The starting design is a 123-residue nanobody modelled against YbhB and YbcL from Gammaproteobacteria, possibly a single domain of that protein. It sits side-on, using its framework as well as its CDR loops. All structures and binding effects described here are computed, not measured, and residues are numbered sequentially along each chain rather than by an antibody scheme.

Target sequence: MAKIQIIVGTVEGTAWKAAQSAAVIMEKLGHQAEVNEETTPQDLLRDSNEILLVCCSTTGNGEIPRNIYPVYSALDNEVLDLSGRRYGVIALGDRGYPRFAHAGLLLEDAFYRSGARRIGDILTIDAQVEDRPHFAAAIWAKDWVNDIGHELH

Starting nanobody sequence: QVQLVETGGGLVQAGGSLRLSCVASGGLSSLKSMGWFRQAPGKERDFVAGIDLEEGATYYQDSVKGRFTISRDNAKNTVYLQMNSLKPEDTAVYYCKARPKRPPGSREPDAVWGRGTLVTVSS

The predicted pose of the binder on its target:
């Protein structure tokens, strides 16, 4: 049984819906999952037993959504020390734009540079071909939580 | 380069206080951040508190928030951990850690660790 904090970066709520769908499936599988809509940098360090899951949209300009920018800034400046922590990434984007899923990729790099190590692959969700990103996130989360069991052993 | 030396550990009764000190021999100016981790017997090292040496922001694990305070004295090249209201579950070796400034593009920063100082909290 894992304890997961899901960190959401969103402009129009798509990443929030994806995060909620992932949380529901992980809870059905017997894990604790909390979607933190108003994540502060301090929240990442609140409980060392949490595995962190980033679920983040990319703005039309390829930028980090404003609601998660303080978290990104703290990670990018490397003032948070996440040594020993594990994370996953769901990166939403649109291949019709030059910087596909860029916000999620920036967050992934910042987590790694802060000392955390990723479990599994990054999920990218392309709005050009996926009209139900919350289903894609839930399917991925089912497999990702199995990866948690293997990585922690 | 930078070497870290912790002092201030010891035996204390529950409810007591200790102050840990970490002196950075190369000074603080080459460092991005400093912090404290602890390792209880049979457990992995666990984050306790951190301080941003450029902007001064501080961060704490929830289990110590409100009881522990991290601070610095630039003139003495020292970071402190004031530990109040100590509990038996705070018993651990406490390690000072520093993160040097590094060039852009490197994904794996070198970290500098102190040797550790033992804190024992008796009930």
């Amino acid at each position: 049984m894992a304890k997961i904090q899901i960190i959401v970066g969103t402009v129009e709520g798509t990443a929030w819906k994806a995060a909620q769908s992932a949380a529901v499936i992980m809870e059905k599988l017997g894990h604790q999952a909390e979607v933190n809509e108003e994540t502060t940098p301090q929240d990442l360090l609140r409980d060392s037993n949490e595995i962190l899951l980033v679920c983040c949209s990319t703005t039309g300009n390829g930028e980090i959504p404003r609601n998660i920018y303080p978290v990104y800034s703290a990670l990018d400046n490397e003032v948070l020390d996440l040594s020993g922590r594990r994370y996953g990434v769901i990166a939403l984007g649109d291949r019709g734009y030059p910087r596909f899923a860029h916000a999620g990729l920036l967050l992934e790099d910042a987590f790694y540079r802060s000392g955390a190590r990723r479990i599994g692959d990054i999920l990218t969700i392309d709005a050009q071909v996926e009209d139900r990103p919350h289903f894609a996130a839930a399917i991925w989360a089912k497999d990702w939580v199995n990866d948690i069991g293997h990585e922690l052993h | 380069q930078v070497q870290l030396v912790e002092t201030g550990g010891g035996l204390v009764q529950a409810g007591g206080s200790l102050r840990l000190s970490c002196v950075a021999s190369g000074g603080l100016s080459s460092l991005k951040s400093m912090g404290w981790f602890r390792q209880a017997p049979g457990k992995e090292r666990d984050f306790v508190a951190g301080i941003d040496l450029e902007e001064g922001a501080t961060y704490y694990q929830d289990s110590v928030k409100g009881r522990f305070t991290i601070s610095r004295d630039n003139a003495k090249n020292t970071v402190y951990l004031q530990m109040n209201s100590l509990k038996p579950e705070d018993t651990a070796v406490y390690y000072c850690k520093a993160r040097p400034k590094r060039p852009p593009g490197s994904r794996e920063p070198d970290a500098v660790w102190g040797r550790g100082t033992l804190v024992t909290v008796s009930s």

The binder's Phe37, Lys97 and Arg99 gather around Asp81 in a target loop running from Glu78 to Ser83. Further along CDR3, Arg102 pairs with target Glu78, while Arg107 rests on target Tyr112 and forms salt bridges to target Glu108 and Asp109. On the other flank, the binder's Phe47, Tyr59, Tyr60 and Asp62 meet the target helix bearing Gln42, Leu45 and Arg46. All mutations are in the binder, and each design is built on and compared with the best so far, called the parent.

Design 1 introduces p.Ser106Thr, and predicted binding is stronger. The mutation adds a methyl group in CDR3, but neither serine nor threonine keeps a steady contact with the target, so the contacts do not explain the gain. This design becomes the parent.

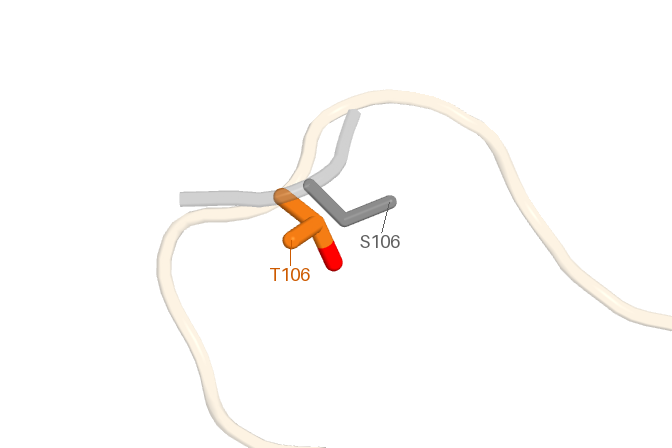
p.Ser106Thr, with no target residue near enough to draw; close-ups show the old side chain in gray, the new one in orange and target residues in blue. Only one of the repeated predictions is pictured each time, with dashes for its possible hydrogen bonds; the discussion ignores those that don't recur across predictions.

Design 2 carries p.Arg107Leu and shows a large predicted loss. The parent's arginine bridges to target Glu108 and Asp109 and lies against Tyr112. Leucine is shorter and uncharged, probably a poor match for this acidic stretch of helix, although the variant cannot be placed reliably enough to tell what it touches. Arg107 stays.

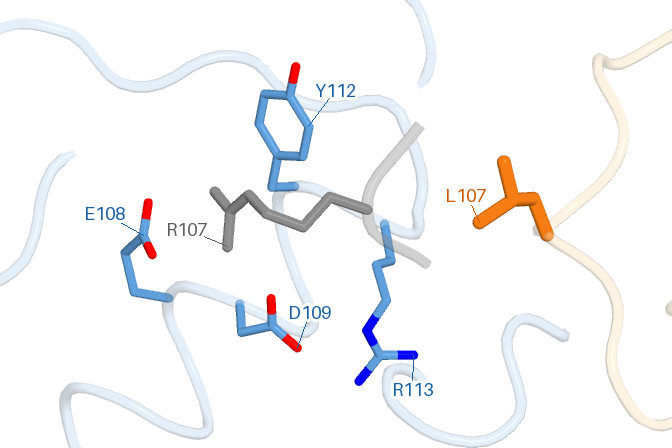
p.Arg107Leu laid onto the parent's pose, with target Glu108, Asp109, Tyr112 and Arg113.

Design 3 combines p.Thr58Gln, p.Gly105Tyr and p.Glu108Trp; predicted binding is much weaker. In the parent, Thr58 only grazes target Gln42 and Gly105 has no lasting contact, whereas binder Glu108 hydrogen-bonds to target Tyr112 and pairs with Arg117. Tryptophan cannot keep that salt bridge, but the pose is uncertain and any of the mutations could be responsible. None is kept.

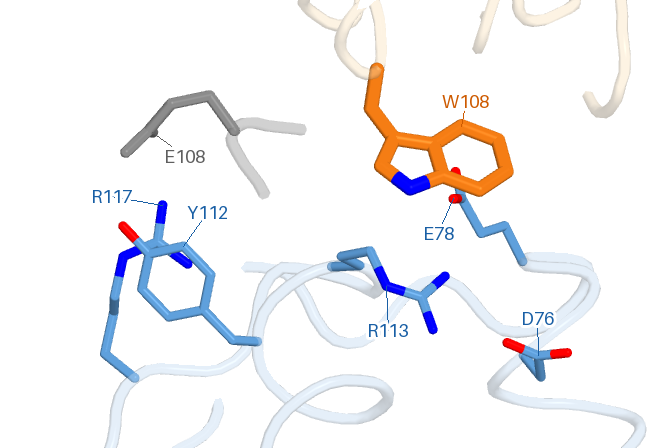
p.Glu108Trp laid onto the parent's pose, with target Asp76, Glu78, Tyr112, Arg113 and Arg117.

In design 4, p.Lys32Arg, p.Pro100Glu and p.Thr106Lys give a large predicted loss. Arg32 in CDR1 preserves the lysine's hydrogen bond to the backbone of target Asn77 and adds packing there. Positions 100 and 106 remain away from the target, while binder Pro109 loses its contact with target Gly115. These modest differences hardly account for the result, and the parent is retained.

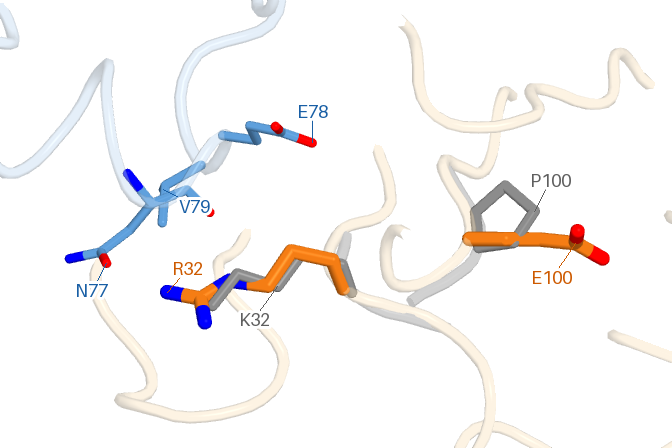
p.Lys32Arg and p.Pro100Glu, with target Asn77, Glu78 and Val79.

With p.Thr58Ile alone, design 5 has far weaker predicted binding. Both side chains merely brush target Gln42, but the backbone hydrogen bond between binder Asp62 and target Arg46 disappears. Replacing the threonine hydroxyl with a larger hydrocarbon group may disturb how this edge of CDR2 and the adjoining framework sits. Thr58 is kept.

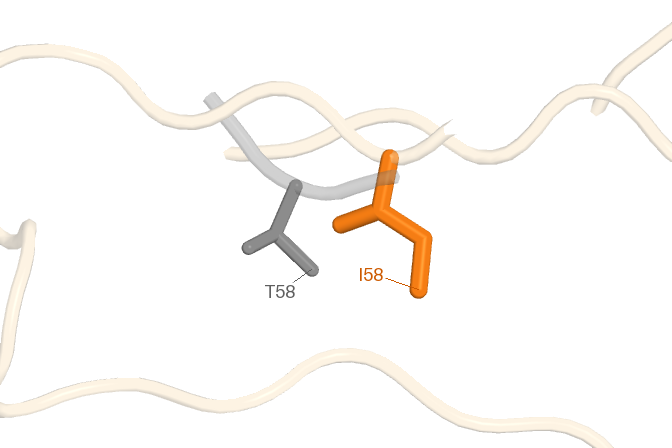
p.Thr58Ile, with no target residue close enough to be drawn.

Design 6 brings together p.Asp52Ser, p.Pro100Arg and p.Thr106Ser, for a predicted gain. Asp52 in CDR2 lay against target Val79; in a shifted pose, the small, neutral serine hydrogen-bonds to Asn77 instead. Binder Ser33 gains a hydrogen bond to the target's Glu78 backbone, and Tyr59 leaves target Leu45 and Leu80. Positions 100 and 106 still make no steady contact. Removing a negative charge near an acidic loop may help, but that effect is not isolated. This becomes the parent, with the original Ser106 restored.

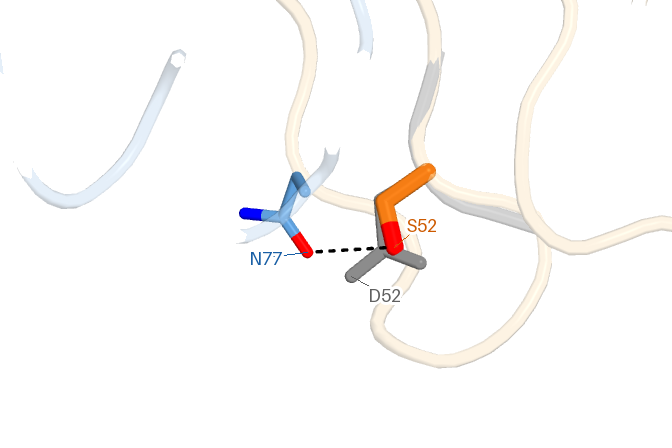
p.Asp52Ser with target Asn77, the old binder laid onto the new pose.

Design 7 contains p.Ser52Asp, p.Glu55Asp and p.Pro109Gly, and predicted binding is much weaker. The pose moves, though the returning Asp52 still hydrogen-bonds to target Asn77. Residue 55 loses its faint contact with Asn77, and Gly109 gives up the proline's packing on target Gly115 and Arg117. Binder Tyr59 also lets go of target Ser73. The restored charge or a floppier CDR3 could contribute, and the set is discarded.

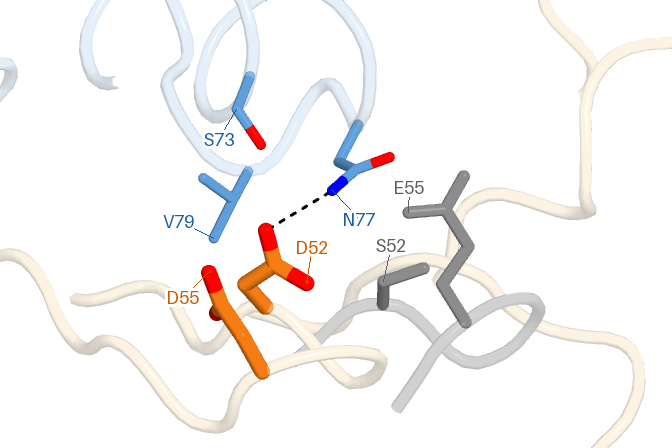
p.Ser52Asp and p.Glu55Asp, with target Ser73, Asn77 and Val79.

For design 8, with p.Arg102Leu, p.Glu108Pro and p.Pro109Thr, predicted binding is essentially unchanged. Leu102 and Thr109 lose touch with the target, and Pro108 trades the glutamate's polar bonds for packing on target Tyr112 and Arg113. The salt bridges of binder Arg107 vanish too, so they cannot be indispensable in every setting. Compensation may come from binder Lys32, which takes over the pairing with target Glu78, and from removing Arg102's positive charge beside target Arg113. The parent stands.

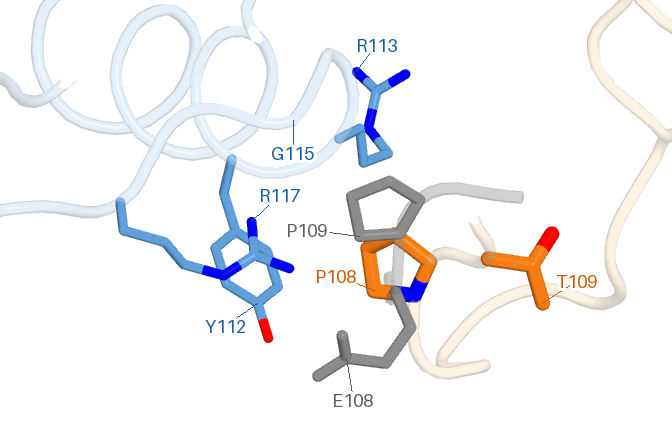
p.Glu108Pro and p.Pro109Thr, with target Tyr112, Arg113, Gly115 and Arg117.

Design 9 applies p.Ser33Pro, p.Tyr59His and p.Arg107Gln, with a large predicted loss. In the parent, Ser33 hydrogen-bonds to the target backbone at Asn77 and Glu78, Tyr59 bonds to Ser73 and Asn77 while covering Ala74 and Val79, and Arg107 engages the acidic helix. Proline has no hydrogen-bond donor, histidine has less reach and glutamine has no charge. No dependable pose emerges to separate these effects, and the design is dropped.

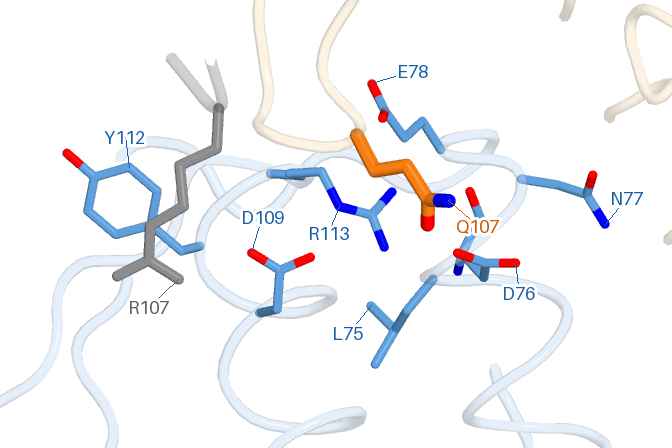
p.Arg107Gln laid onto the parent's pose, with target Leu75, Asp76, Asn77, Glu78, Asp109, Tyr112 and Arg113.

Design 10 alters the same positions with p.Ser33Asn, p.Tyr59Gln and p.Arg107Met; predicted binding is again far weaker. Asparagine and glutamine can still form hydrogen bonds, but the first is bulkier than serine and the second lacks tyrosine's flat ring. Methionine keeps much of arginine's length without its charge. The placement is again unreliable, the cause unresolved and the parent unchanged.

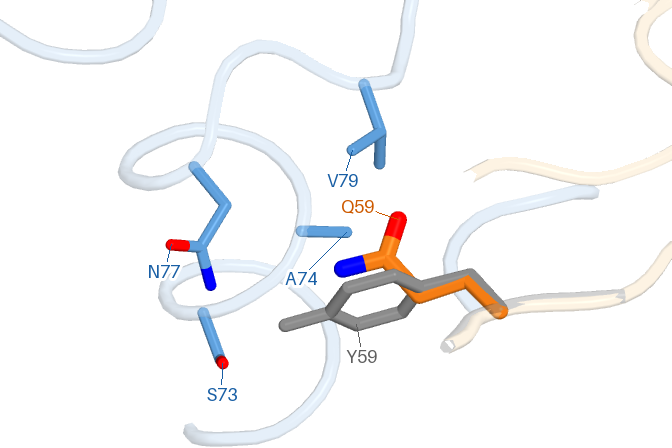
p.Tyr59Gln laid onto the parent's pose, with target Ser73, Ala74, Asn77 and Val79.

In design 11, p.Glu55Leu, p.Tyr59Met and p.Pro109Ser produce a large predicted loss. The binder shifts, Leu55 settles on target Asn77, and Met59 packs against Pro41, Gln42, Leu45, Val79 and Leu80. However, the tyrosine's hydrogen bonds are gone, as is the bond from binder Ser52 to target Asn77, and Ser109 loses the proline's contacts. The new packing apparently fails to compensate, and none of the mutations is carried forward.

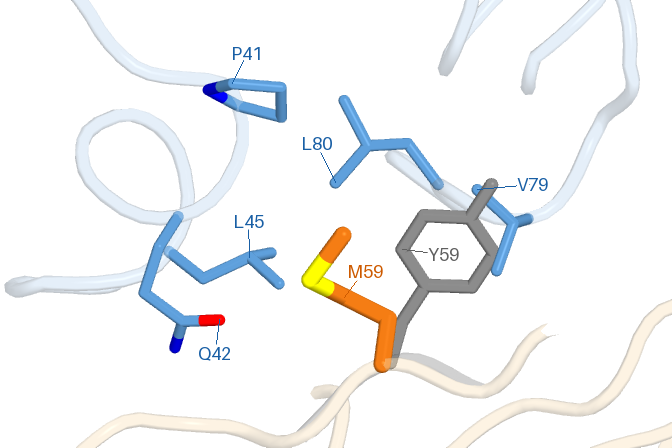
p.Tyr59Met with target Pro41, Gln42, Leu45, Val79 and Leu80, the old binder laid onto the new pose.

Design 12 has p.Ser52Tyr, p.Lys97Phe and p.Arg102Ser, and much weaker predicted binding. The parent's Lys97 donates hydrogen bonds to the target backbone at Glu78 and Leu80, which a phenylalanine side chain cannot do. Tyrosine may crowd the space beside target Asn77, and Ser102 cannot form a salt bridge with Glu78. Without a trustworthy pose these remain inferences, and the design is set aside.

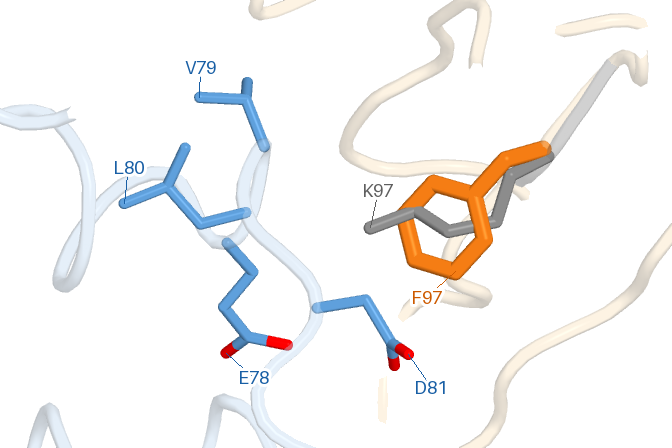
p.Lys97Phe laid onto the parent's pose, with target Glu78, Val79, Leu80 and Asp81.

Design 13 makes the single mutation p.Arg99Gly, giving a predicted loss. Arg99 forms a salt bridge with target Asp81 and hydrogen-bonds to the backbone of Arg113 and Ser114, linking the target's loop to its neighboring helix. Glycine keeps none of this, which plausibly explains the decline despite new contacts from binder Lys32 and Phe47. The arginine is retained.

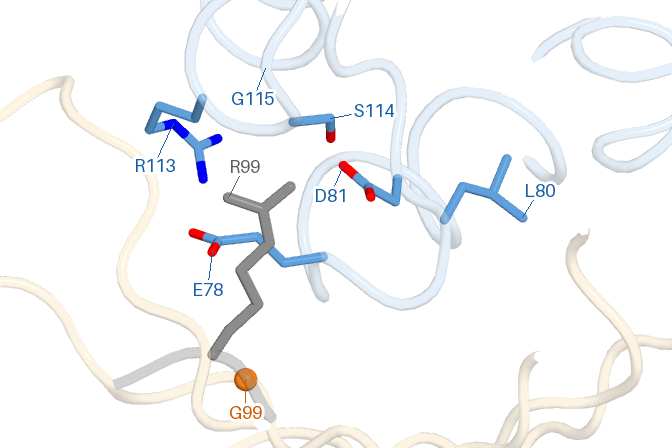
p.Arg99Gly, with target Glu78, Leu80, Asp81, Arg113, Ser114 and Gly115.

With p.Leu28Phe, p.Glu108Asp and p.Ala111Asp, design 14 has stronger predicted binding. The shorter Asp108 keeps the hydrogen bond to target Tyr112 and the salt bridge to Arg117. Phe28 makes no steady contact, and Asp111 approaches the like-charged target Asp81, ordinarily a drawback. As the pose shifts, binder Phe37 packs on target Ser83, Ser52 meets Val79, and Lys32 moves away from the positive Arg113 and bonds to the Asn77 backbone. This reseating may underlie the gain, which cannot be assigned to one mutation. The design becomes the parent.

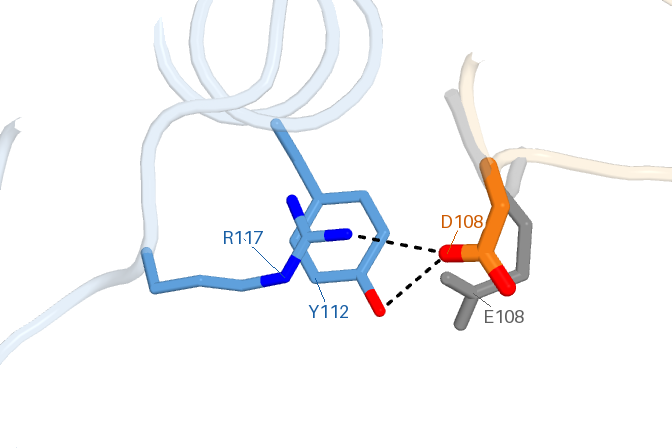
p.Glu108Asp, with target Tyr112 and Arg117.

Design 15 introduces p.Arg99Asn, and predicted binding is weaker. In this parent the arginine pairs with target Asp81 and hydrogen-bonds to Ser83 and the backbone of Leu80 and Ser114. Asparagine reaches only Glu78, and the binder shifts, undoing the contacts of Phe37 with target Ser83 and Ser52 with Val79. Together with the glycine result, this suggests that the site needs length and positive charge. Arg99 stays.

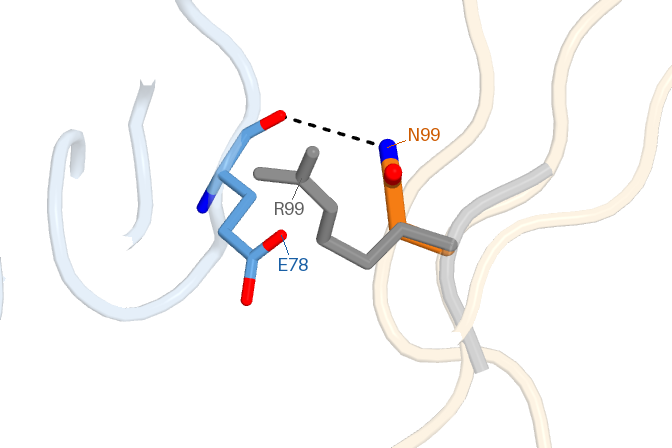
p.Arg99Asn with target Glu78, the old binder laid onto the new pose.

Design 16 combines p.Ser33Pro, p.Lys97Tyr and p.Arg99Phe, and the predicted loss is large. Ser33 now only skims target Val79, but Lys97 and Arg99 both pair with target Asp81 and bond to Ser83. Neutral rings would leave that aspartate without either partner. This is a plausible cause, though the pose is unresolved and the proline may also contribute. The parent is kept.

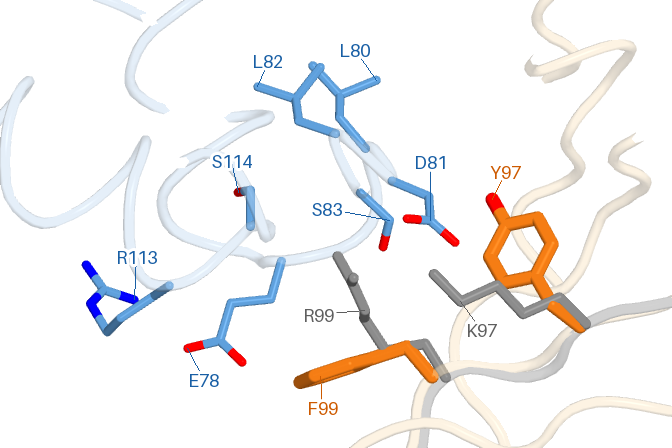
p.Arg99Phe and p.Lys97Tyr laid onto the parent's pose, with target Glu78, Leu80, Asp81, Leu82, Ser83, Arg113 and Ser114.

In design 17, p.Ser33Glu, p.Lys97Arg and p.Arg99Met leave predicted binding far weaker. Arg97 preserves a positive charge in a bulkier form, but Met99 cannot reproduce the polar bonds around target Asp81, and Glu33 adds a negative charge near the acidic loop. The variant has no convincing placement, so the individual effects are unknown, and it is not adopted.

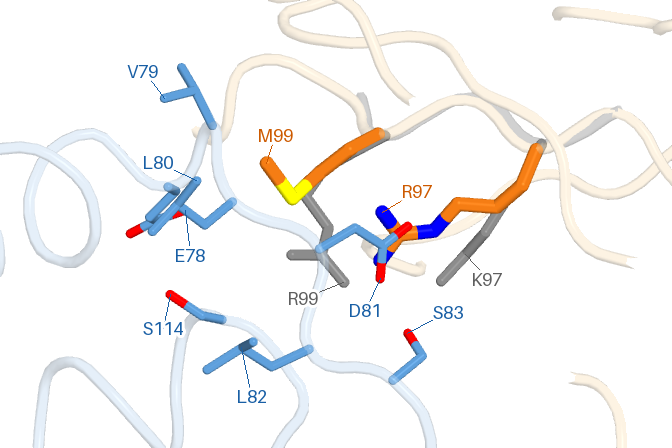
p.Arg99Met and p.Lys97Arg laid onto the parent's pose, with target Glu78, Val79, Leu80, Asp81, Leu82, Ser83 and Ser114.

The best design overall is design 14, which differs from the start by p.Leu28Phe, p.Asp52Ser, p.Pro100Arg, p.Glu108Asp and p.Ala111Asp. Its predicted binding is much stronger than that of the starting design, and its interface is modelled with confidence.

Final nanobody sequence: QVQLVETGGGLVQAGGSLRLSCVASGGFSSLKSMGWFRQAPGKERDFVAGISLEEGATYYQDSVKGRFTISRDNAKNTVYLQMNSLKPEDTAVYYCKARRKRPPGSRDPDDVWGRGTLVTVSS

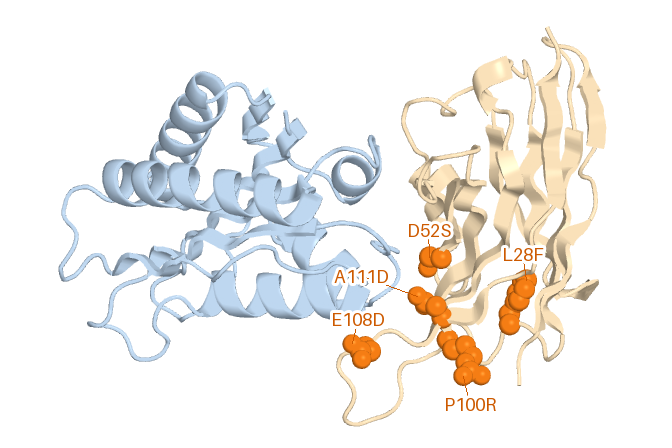
The final complex, with the target in pale blue, the binder in pale orange and the side chains that differ from the start as orange spheres.

For this target, the predictions favor long, positively charged side chains facing the acidic loop and helix. Binder Lys97 and Arg99 converge on target Asp81 and Ser83, with Phe37 packed alongside, and Arg107 lies on target Tyr112 next to Glu108 and Asp109. Single mutations support Arg99 and Arg107 directly, whereas Lys97 is only changed in combination. The binder's Arg102 and its acidic residue at 108 suit target Glu78 and Arg117, respectively, but appear more replaceable.

On the other flank, the predictions favor aromatic Phe47 and Tyr59 against the patch around target Leu45, a small neutral residue at binder position 52 near target Val79, and backbone hydrogen bonds from binder Tyr60 and Asp62 to target Gln42 and Arg46. They argue against shortening or neutralizing the binder's Arg99 or Arg107, and against isoleucine in place of Thr58 despite its slight contact. Changes at binder positions 33, 59 and 97 also call for caution, since every combination that includes one gives a large predicted loss.